Engineer: The target is a bacterial DUF1653 domain-containing protein: MGEKKLGKYIHYKGNLYEIIAFGKHSENLEDMVIYKALYESEEFGKDMIWIRPEKNFFEMVEINGIKKARFTFLE

The starting antibody Fv, numbered sequentially along each chain, is: VH: EVQLQQSGAELVRPGALVKLSCKASGFTSTKNVTHWVKQRPEQGLEWIGRIMSGSGKTIYDPKFQGKASITADTSSNTAYLQLSSLTSEDTAVYYCARSSPKGLNYVMAYWGQGTSVTVSS VL: DIQMTQSPASLSVSVGETVTITCRASENIDVYLAWYQQKQGKSPQLLVYAARVLLDGVPSRFSGSGSGTQYSLKINSLQSEDFGNYYCQHIHYDSPNTFGGGTKLEIK

Computed backbone of the complex, before any changes:
């Protein structure tokens, strides 16, 4: 269980994001995280708004046999 | 293993034009951000500009507007720096640097070996 | 048009000492600051990004800190391989980027 808070996060691949809101999926009532990319990509442009389930945002992932947070709070 | 291989040293006359290259190998993505950096003898680092290779979108430091032109060829995974109207102030080592293809899309994680440009009068 | 003022310009210190290098931005640059090490005759190497995140493989004796307009790189218990030049950089995906003037770290 990660601490749920607005602010800047580092994805385990190193990119910066900012959680800007928490919400609910209107059909299935899943808790959702609304977050903004703090970078520019060829495919999605700059400052893309992303949405994913809160549970998934705060879970641990396994990378090369090592468990890491998917997103780590920065500030 | 990722590498940035830069073109060889240049000895050129004032007023000339030079085009430097930076070829990437070992990267899995054809889309990337490549930066160019100048370092005069015994001096610090100066950021020239960068290019997003797919779109061709560039940003330059205002001081290099009109001096530098950055281009890229995605088919050869090569970025170029063209310097025009060369003067003794352009004598420097020029580095290319590239963002990580798997994160850190805007920072300069990988560096080439540098290309020496000497402008002799 | 962001300017980065780095200090000191040089330091002469002994192995085992702790050093702090500072970097002041002309305006708020948030987390968009990186630190680099350049050894003589070599290309620069990234140490820190996002003001305080160490790149994998960088020794833990290095740390970055700061916010707003004031940032620092600290090296605890300096090792012989740490001598060289250090640069801060404002680096952002949608604006011109700027290096600080550099700090030469020399053995005493």
């Amino acid at each position: 269980m990660g601490e749920k808070k607005l602010g800047k996060y580092i994805h385990y691949k190193g990119n910066l994001y900012e959680i800007i809101a928490f919400g609910k999926h209107s059909e299935n009532l899943e808790d959702m995280v609304i977050y903004k990319a703090l970078y520019e990509s060829e495919e999605f442009g700059k400052d893309m708004i992303w949405i994913r389930p809160e549970k998934n945002f705060f879970e641990m992932v396994e990378i090369n046999g090592i468990k890491k947070a998917r997103f780590t709070f920065l500030e | 293993e990722v590498q940035l291989q830069q073109s060889g040293a240049e000895l050129v006359r004032p007023g000339a034009l030079v085009k430097l290259s930076c070829k990437a190998s070992g990267f899995t993505s054809t889309k990337n951000v490549t930066h160019w950096v100048k370092q005069r003898p015994e001096q610090g680092l100066e950021w020239i500009g960068r290019i997003m290779s797919g779109s061709g979108k560039t940003i330059y430091d205002p001081k290099f507007q009109g001096k530098a032109s950055i281009t890229a060829d995605t088919s050869s995974n090569t970025a170029y720096l063209q310097l025009s109207s060369l003067t003794s102030e352009d004598t420097a080592v020029y580095y290319c640097a590239r963002s990580s293809p798997k994160g850190l899309n805007y920072v300069m994680a990988y560096w080439g070996q540098g290309t020496s440009v000497t402008v002799s009068s | 048009d962001i300017q980065m003022t780095q200090s000191p310009a040089s330091l002469s210190v002994s192995v085992g000492e702790t050093v702090t290098i500072t970097c002041r931005a002309s305006e708020n640059i948030d987390v968009y600051l990186a630190w680099y090490q350049q050894k003589q005759g070599k290309s620069p190497q990234l140490l820190v990004y996002a003001a305080r995140v160490l790149l994998d493989g960088v020794p833990s004796r290095f740390s970055g800190s700061g916010s707003g307009t004031q940032y620092s790189l600290k090296i605890n218990s300096l090792q012989s391989e740490d001598f060289g030049n250090y640069y801060c950089q404002h680096i952002h995906y949608d604006s011109p980027n700027t290096f600080g003037g550099g700090t030469k770290l020399e053995i005493k």

Analyst: All structures and binding effects discussed here are predictions, not measurements.

Engineer: What does VH N32Q+M52F do? VH Asn32 only grazes target Glu42, while VH Met52 lies across target Glu40, Ser41 and Glu42.

Analyst: The variant comes out behind the starting sequence in the prediction. The glutamine stays peripheral and the phenylalanine misses target Ser41, although VH Tyr106 picks up target Tyr39. A rigid ring may follow this loop less well than flexible methionine, but either mutation could be responsible.

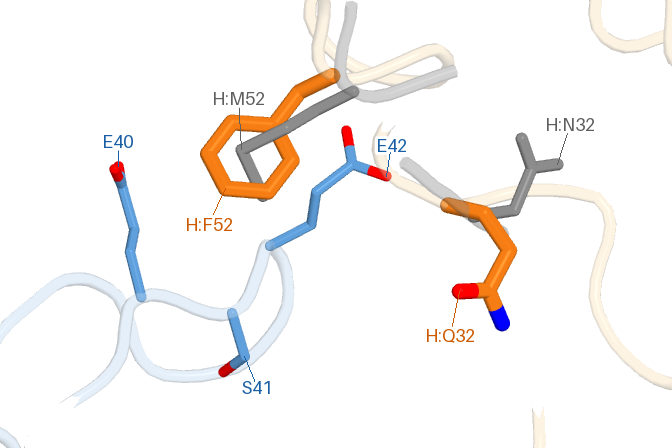
VH N32Q+M52F near target Glu40, Ser41 and Glu42, with old side chains gray, new ones orange and target residues blue. The close-ups each come from a single predicted structure, whose polar contacts are dashed; the text goes by what most predictions agree on, which may be fewer bonds.

Engineer: And VL Y49H+R52Y? Framework VL Tyr49 rests on target Ile10. VL Arg52 hydrogen-bonds to the backbone of target Leu74 and forms a salt bridge with target Glu75.

Analyst: That is predicted to impair binding. The histidine sits against target Gly14 instead, and the new tyrosine merely brushes target Glu75, which VL Val31 also loses. Giving up both packing and polar contacts probably explains it.

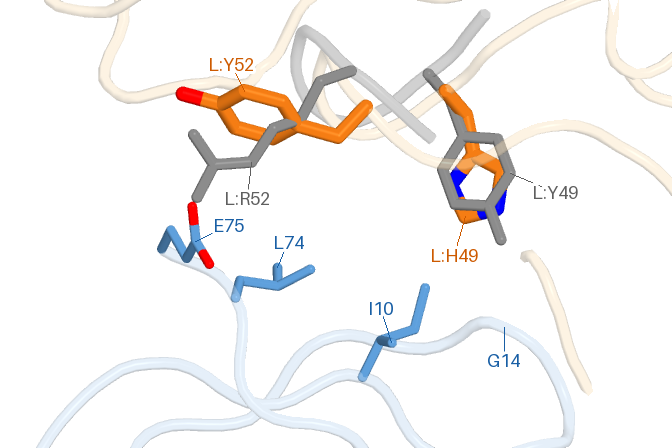
VL Y49H+R52Y with target Ile10, Gly14, Leu74 and Glu75.

Engineer: How about VL D30N+Y93P? VL Asp30 pairs with target Lys8 but lies near the like-charged target Glu75. VL Tyr93 contacts target Leu38, Tyr39, Glu40 and Lys46, and hydrogen-bonds to target Asp47.

Analyst: It is a large predicted loss, and the antibody cannot be placed reliably. Proline lacks the aromatic ring and hydroxyl and may distort CDR-L3, though its effect is not isolated.

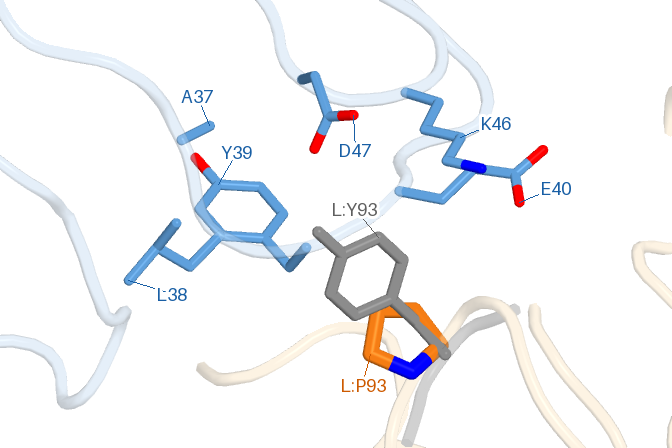
VL Y93P with target Leu38, Tyr39, Lys46 and Asp47.

Engineer: What about VL R52F+Y93P+D94K? Besides that arginine and tyrosine, it replaces VL Asp94, which forms a salt bridge with target Lys46 and sits near target Glu40.

Analyst: This comes out far behind in the prediction, with no dependable binding arrangement. Removing two salt bridges and the tyrosine, while putting a positive charge near target Lys46, plausibly dismantles too much.

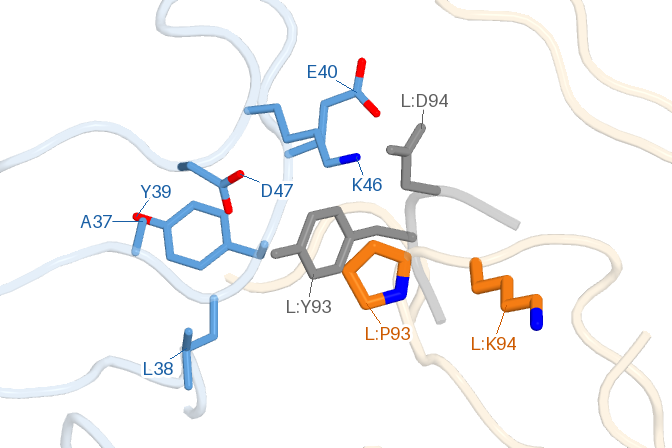
VL Y93P+D94K near target Tyr39, Glu40, Lys46 and Asp47.

Engineer: And VL Y32F, in CDR-L1? The tyrosine makes only glancing contact with target Leu16 and Leu38.

Analyst: It is predicted to improve binding, and the variant becomes the parent sequence. Phenylalanine settles against both leucines. Without a hydroxyl that needs water or a hydrogen-bond partner, the ring probably suits this hydrophobic patch better.

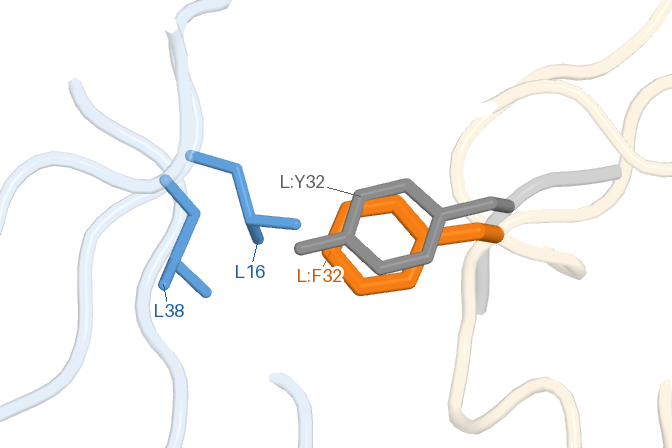
VL Y32F beside target Leu16 and Leu38.

Engineer: What happens with VH S53T? In the parent sequence, this CDR-H2 serine just reaches target Glu42.

Analyst: Predicted binding is essentially unchanged, so the parent sequence stays. Threonine is equally marginal, and its extra methyl apparently finds little to touch.

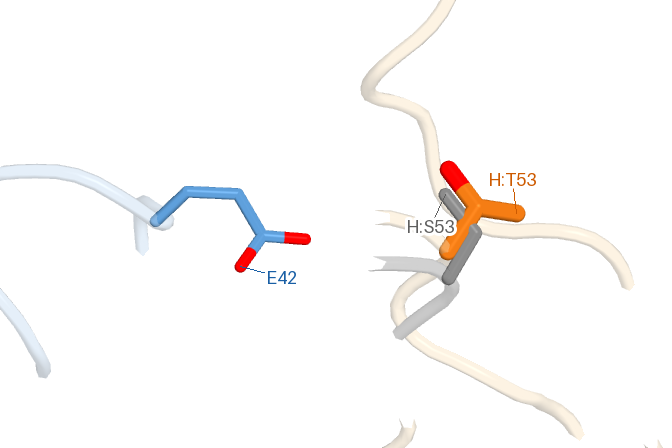
VH S53T beside target Glu42.

Engineer: Consider VH M52F + VL V53Y. The methionine spans target Glu40 to Glu42, and the CDR-L2 valine rests on target Ile10.

Analyst: The predicted loss is large. Phenylalanine again misses target Ser41, while tyrosine keeps target Ile10 and adds Leu74. Elsewhere, VL Val31 loses target Lys8 and Glu75, and CDR-H3 rearranges its hydrogen bonds to target Asn15. The added bulk may shift the whole interface.

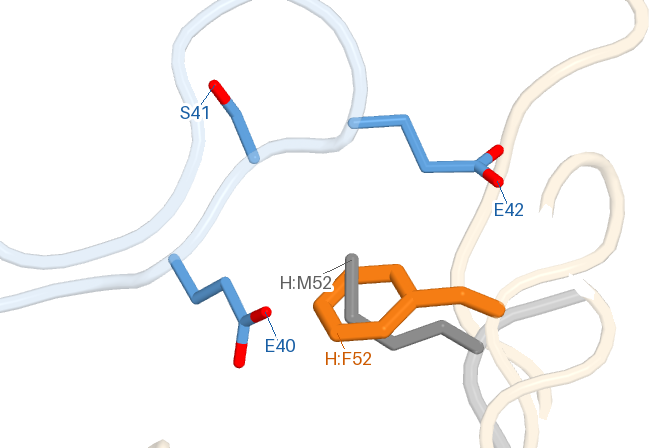
VH M52F with target Glu40, Ser41 and Glu42.

Engineer: How does VH G103W + VL D94Y fare? The CDR-H3 glycine skims target Lys13 and Asn15, and the aspartate pairs with target Lys46.

Analyst: It falls far behind the parent sequence in the prediction. Tryptophan leans on target Lys13, and tyrosine touches target Lys46 without a salt bridge. The missing charge pair, crowding in CDR-H3, or both could be the cause.

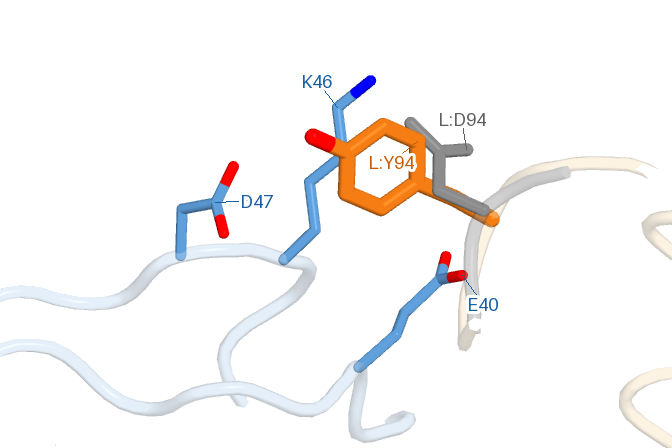
VL D94Y with target Glu40, Lys46 and Asp47.

Engineer: And VH G103S alone, at the same glycine near target Lys13 and Asn15?

Analyst: It comes out level in the prediction and is not kept. Serine makes the same faint contacts, suggesting there is room for a small side chain.

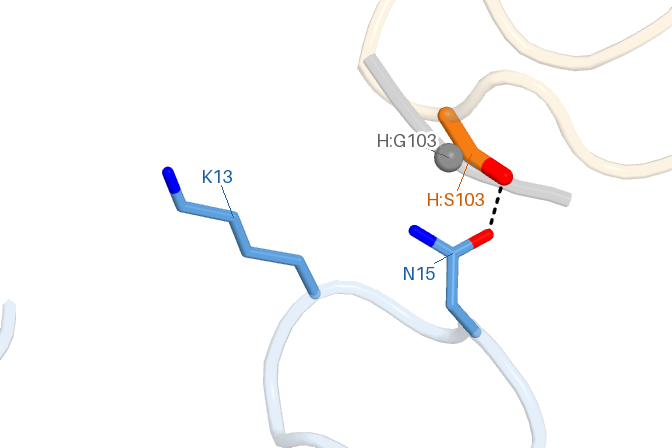
VH G103S near target Lys13 and Asn15.

Engineer: What of VH K57Y+G103D+Y106F? Alongside that glycine, it changes VH Lys57, which forms a salt bridge with target Glu40, and VH Tyr106, which lightly contacts target Leu16, Leu38 and Tyr39.

Analyst: The combination is predicted to impair binding. All three new side chains only brush the target. The bridge to target Glu40 disappears, as does the one between VL Arg52 and target Glu75, and those losses may account for the result.

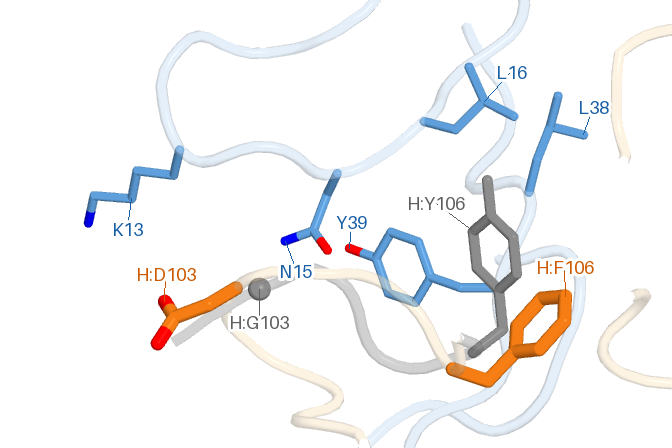
VH G103D+Y106F with target Lys13, Asn15, Leu16, Leu38 and Tyr39.

Engineer: Take VH S53T+S99D + VL D30S. VH Ser53 grazes target Glu42, VH Ser99 has no persistent target contact, and VL Asp30 pairs with target Lys8 close to target Glu75.

Analyst: This comes out ahead in the prediction, and all three mutations enter the parent sequence. VL Ser30 hydrogen-bonds to both target Lys8 and Glu75. The VH mutations add no contacts, and VL Tyr49 loses a hydrogen bond to the backbone of target Gly14. A neutral hydroxyl that serves both charges without repulsion is a plausible explanation, but no variant isolates it.

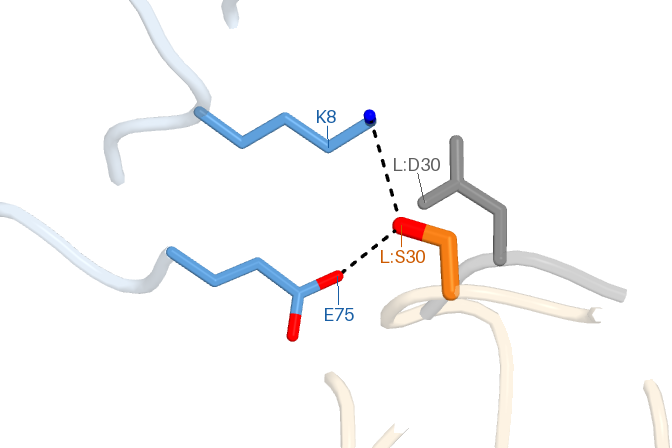
VL D30S with target Lys8 and Glu75.

Engineer: And VH S100G+K102E, in CDR-H3? The serine makes no lasting target contact, and the lysine just reaches target Lys13.

Analyst: That is a predicted gain, and both mutations join the parent sequence. Contacts hardly change, so they do not explain it. Glutamate may offer a more favorable charge near target Lys13, or glycine may ease the loop's conformation.

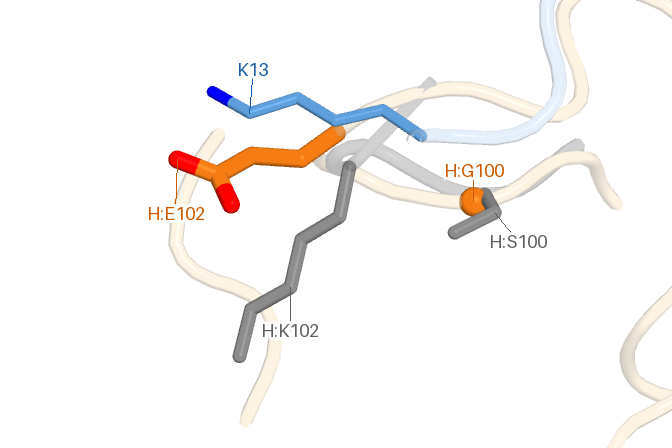
VH S100G+K102E near target Lys13.

Engineer: What about VH L104F + VL S30F+Y93P? The backbone of VH Leu104 hydrogen-bonds to target Asn15, VL Ser30 links target Lys8 and Glu75, and VL Tyr93 nestles among target Leu38, Tyr39, Lys46 and Asp47.

Analyst: It is predicted to impair binding severely, leaving no trustworthy placement. Every variant containing VL Y93P behaves this way, which casts suspicion on the proline, although it never appears alone.

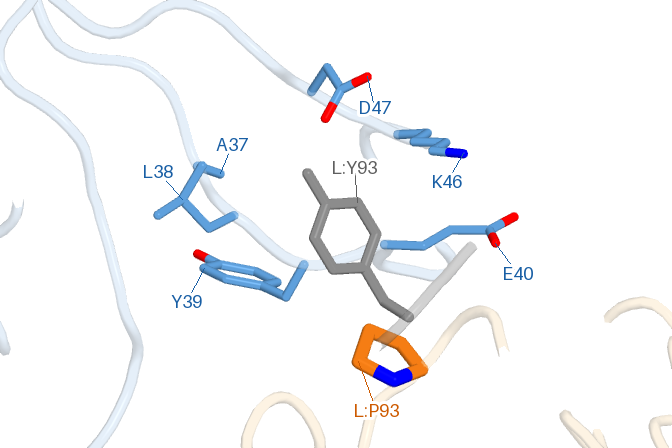
VL Y93P among target Leu38, Tyr39, Lys46 and Asp47.

Engineer: How about VH M52L+E102V+N105P? The methionine covers target Glu40 to Glu42, and the glutamate skims target Lys13. VH Asn105 hydrogen-bonds to target Asn15 through both backbone and side chain, and touches target Tyr39.

Analyst: The variant comes out behind in the prediction. Leucine retains only target Glu40, and valine stays peripheral. Proline keeps the packing but cannot donate hydrogen bonds. These losses seem to outweigh a salt bridge gained between VH Arg50 and target Glu40.

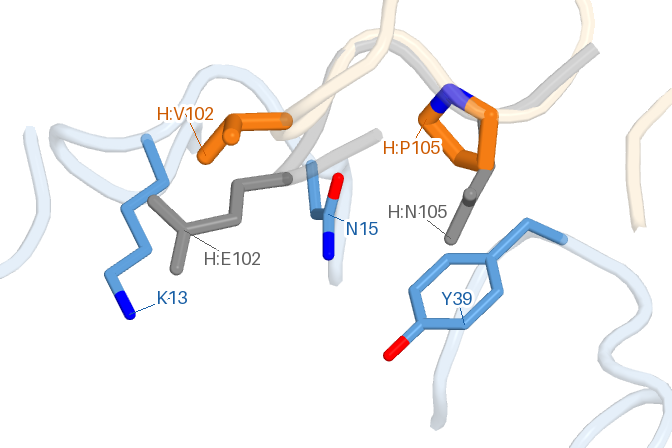
VH E102V+N105P with target Lys13, Asn15 and Tyr39.

Engineer: And VH T53D+S55A + VL S30T? VH Thr53 brushes target Glu42, VH Ser55 makes a backbone hydrogen bond to it, and VL Ser30 bonds to target Lys8 and Glu75.

Analyst: A large predicted loss follows. The aspartate has no stable contact, alanine loses the hydrogen bond, and VL Thr30 rests on target Lys8 without either of serine's bonds. Repulsion from target Glu42 may displace CDR-H2, while threonine's methyl may misorient its hydroxyl.

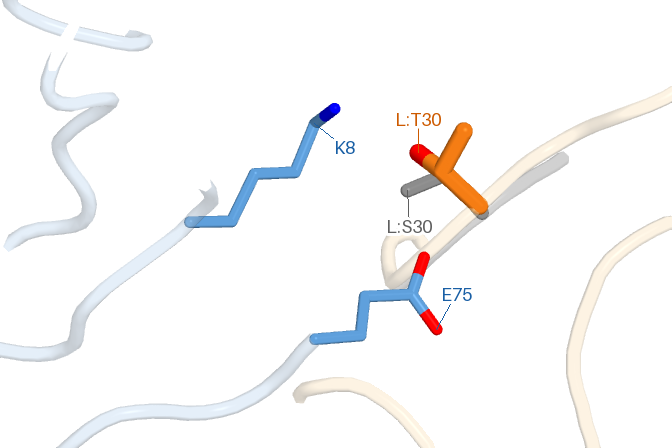
VL S30T with target Lys8 and Glu75.

Engineer: What does VL Y93L do alone? The tyrosine contacts target Leu38, Tyr39 and Lys46, and hydrogen-bonds to target Asp47.

Analyst: It comes out far behind in the prediction. Leucine keeps only target Tyr39 and Lys46, and VL Asp94 loses its packing against that lysine, though VL Phe32 gains target Lys8. This single mutation suggests that hydrophobicity is not enough: the site probably needs tyrosine's reach, its hydroxyl, or both.

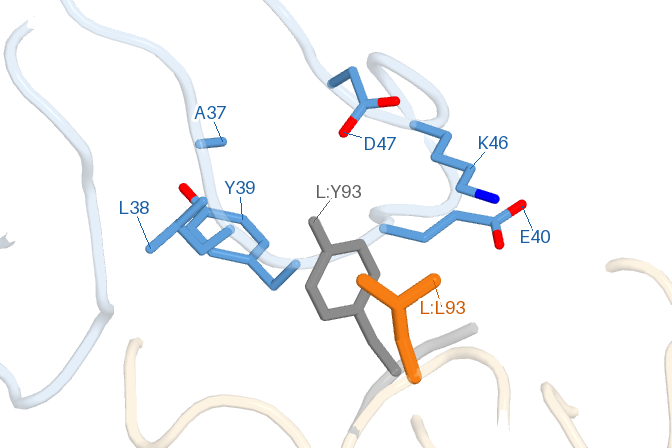
VL Y93L with target Leu38, Tyr39, Lys46 and Asp47.

Engineer: And VH K31N+M52R+T53N? VH Lys31 lies against target Glu42, VH Met52 spans target Glu40 to Glu42, and VH Thr53 grazes target Glu42.

Analyst: That is a predicted loss. VH Asn31 and Arg52 hydrogen-bond to the target backbone at Glu42 and Glu40, respectively. However, the arginine covers only target Glu40, VH Asn53 loses touch, VH Gly54 loses its bond to target Glu42, and VH Asn105 its packing against target Asn15. The new bonds apparently cannot offset a looser fit.

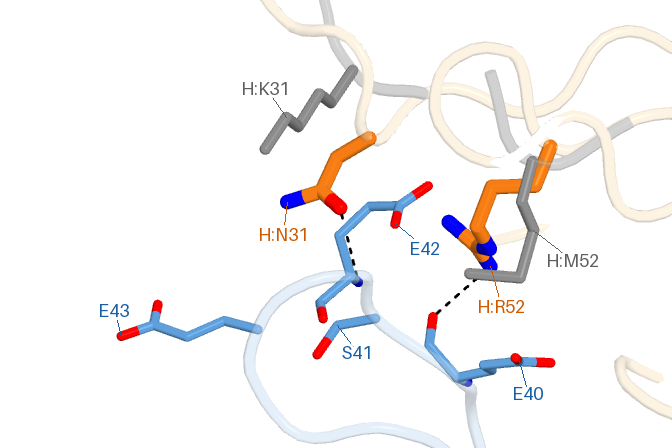
VH K31N+M52R with target Glu40, Ser41, Glu42 and Glu43.

Engineer: Which design is best overall?

Analyst: The one carrying VH S53T+S99D+S100G+K102E and VL D30S+Y32F, which comes out far ahead of the start in the prediction, with a confidently modelled interface: VH: EVQLQQSGAELVRPGALVKLSCKASGFTSTKNVTHWVKQRPEQGLEWIGRIMTGSGKTIYDPKFQGKASITADTSSNTAYLQLSSLTSEDTAVYYCARDGPEGLNYVMAYWGQGTSVTVSS VL: DIQMTQSPASLSVSVGETVTITCRASENISVFLAWYQQKQGKSPQLLVYAARVLLDGVPSRFSGSGSGTQYSLKINSLQSEDFGNYYCQHIHYDSPNTFGGGTKLEIK

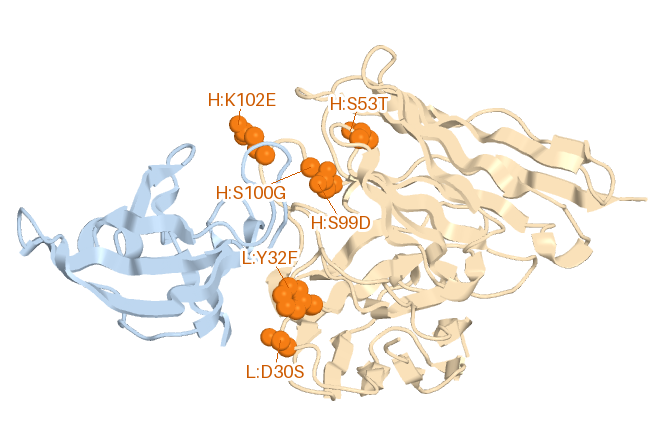
The final complex, with the target pale blue, the binder pale orange and side chains that differ from the start as orange spheres.

Engineer: What does this target want from a binder?

Analyst: On VL, the predictions favor tyrosine at 93, reaching from target Leu38 to Asp47, and phenylalanine at 32 against target Leu16 and Leu38. Single mutations support both. Combined mutations more tentatively favor a small, neutral VL Ser30 between target Lys8 and Glu75, VL Asp94 opposite target Lys46, VL Arg52 at the backbone of target Leu74, and VL Tyr49 and Val53 over target Ile10.

On VH, they favor flexible Met52 along target Glu40 to Glu42, positive Lys57 opposite target Glu40, and hydrogen bonds from positions 54 and 55 to target Glu42 and from 104 and 105 to target Asn15. VH Gly100 with Glu102 is also favored, despite little direct contact.

They disfavor leucine at VL 93, and combinations that put proline at VL 93 or VH 105, replace VH Met52, or trade salt bridges for aromatic rings.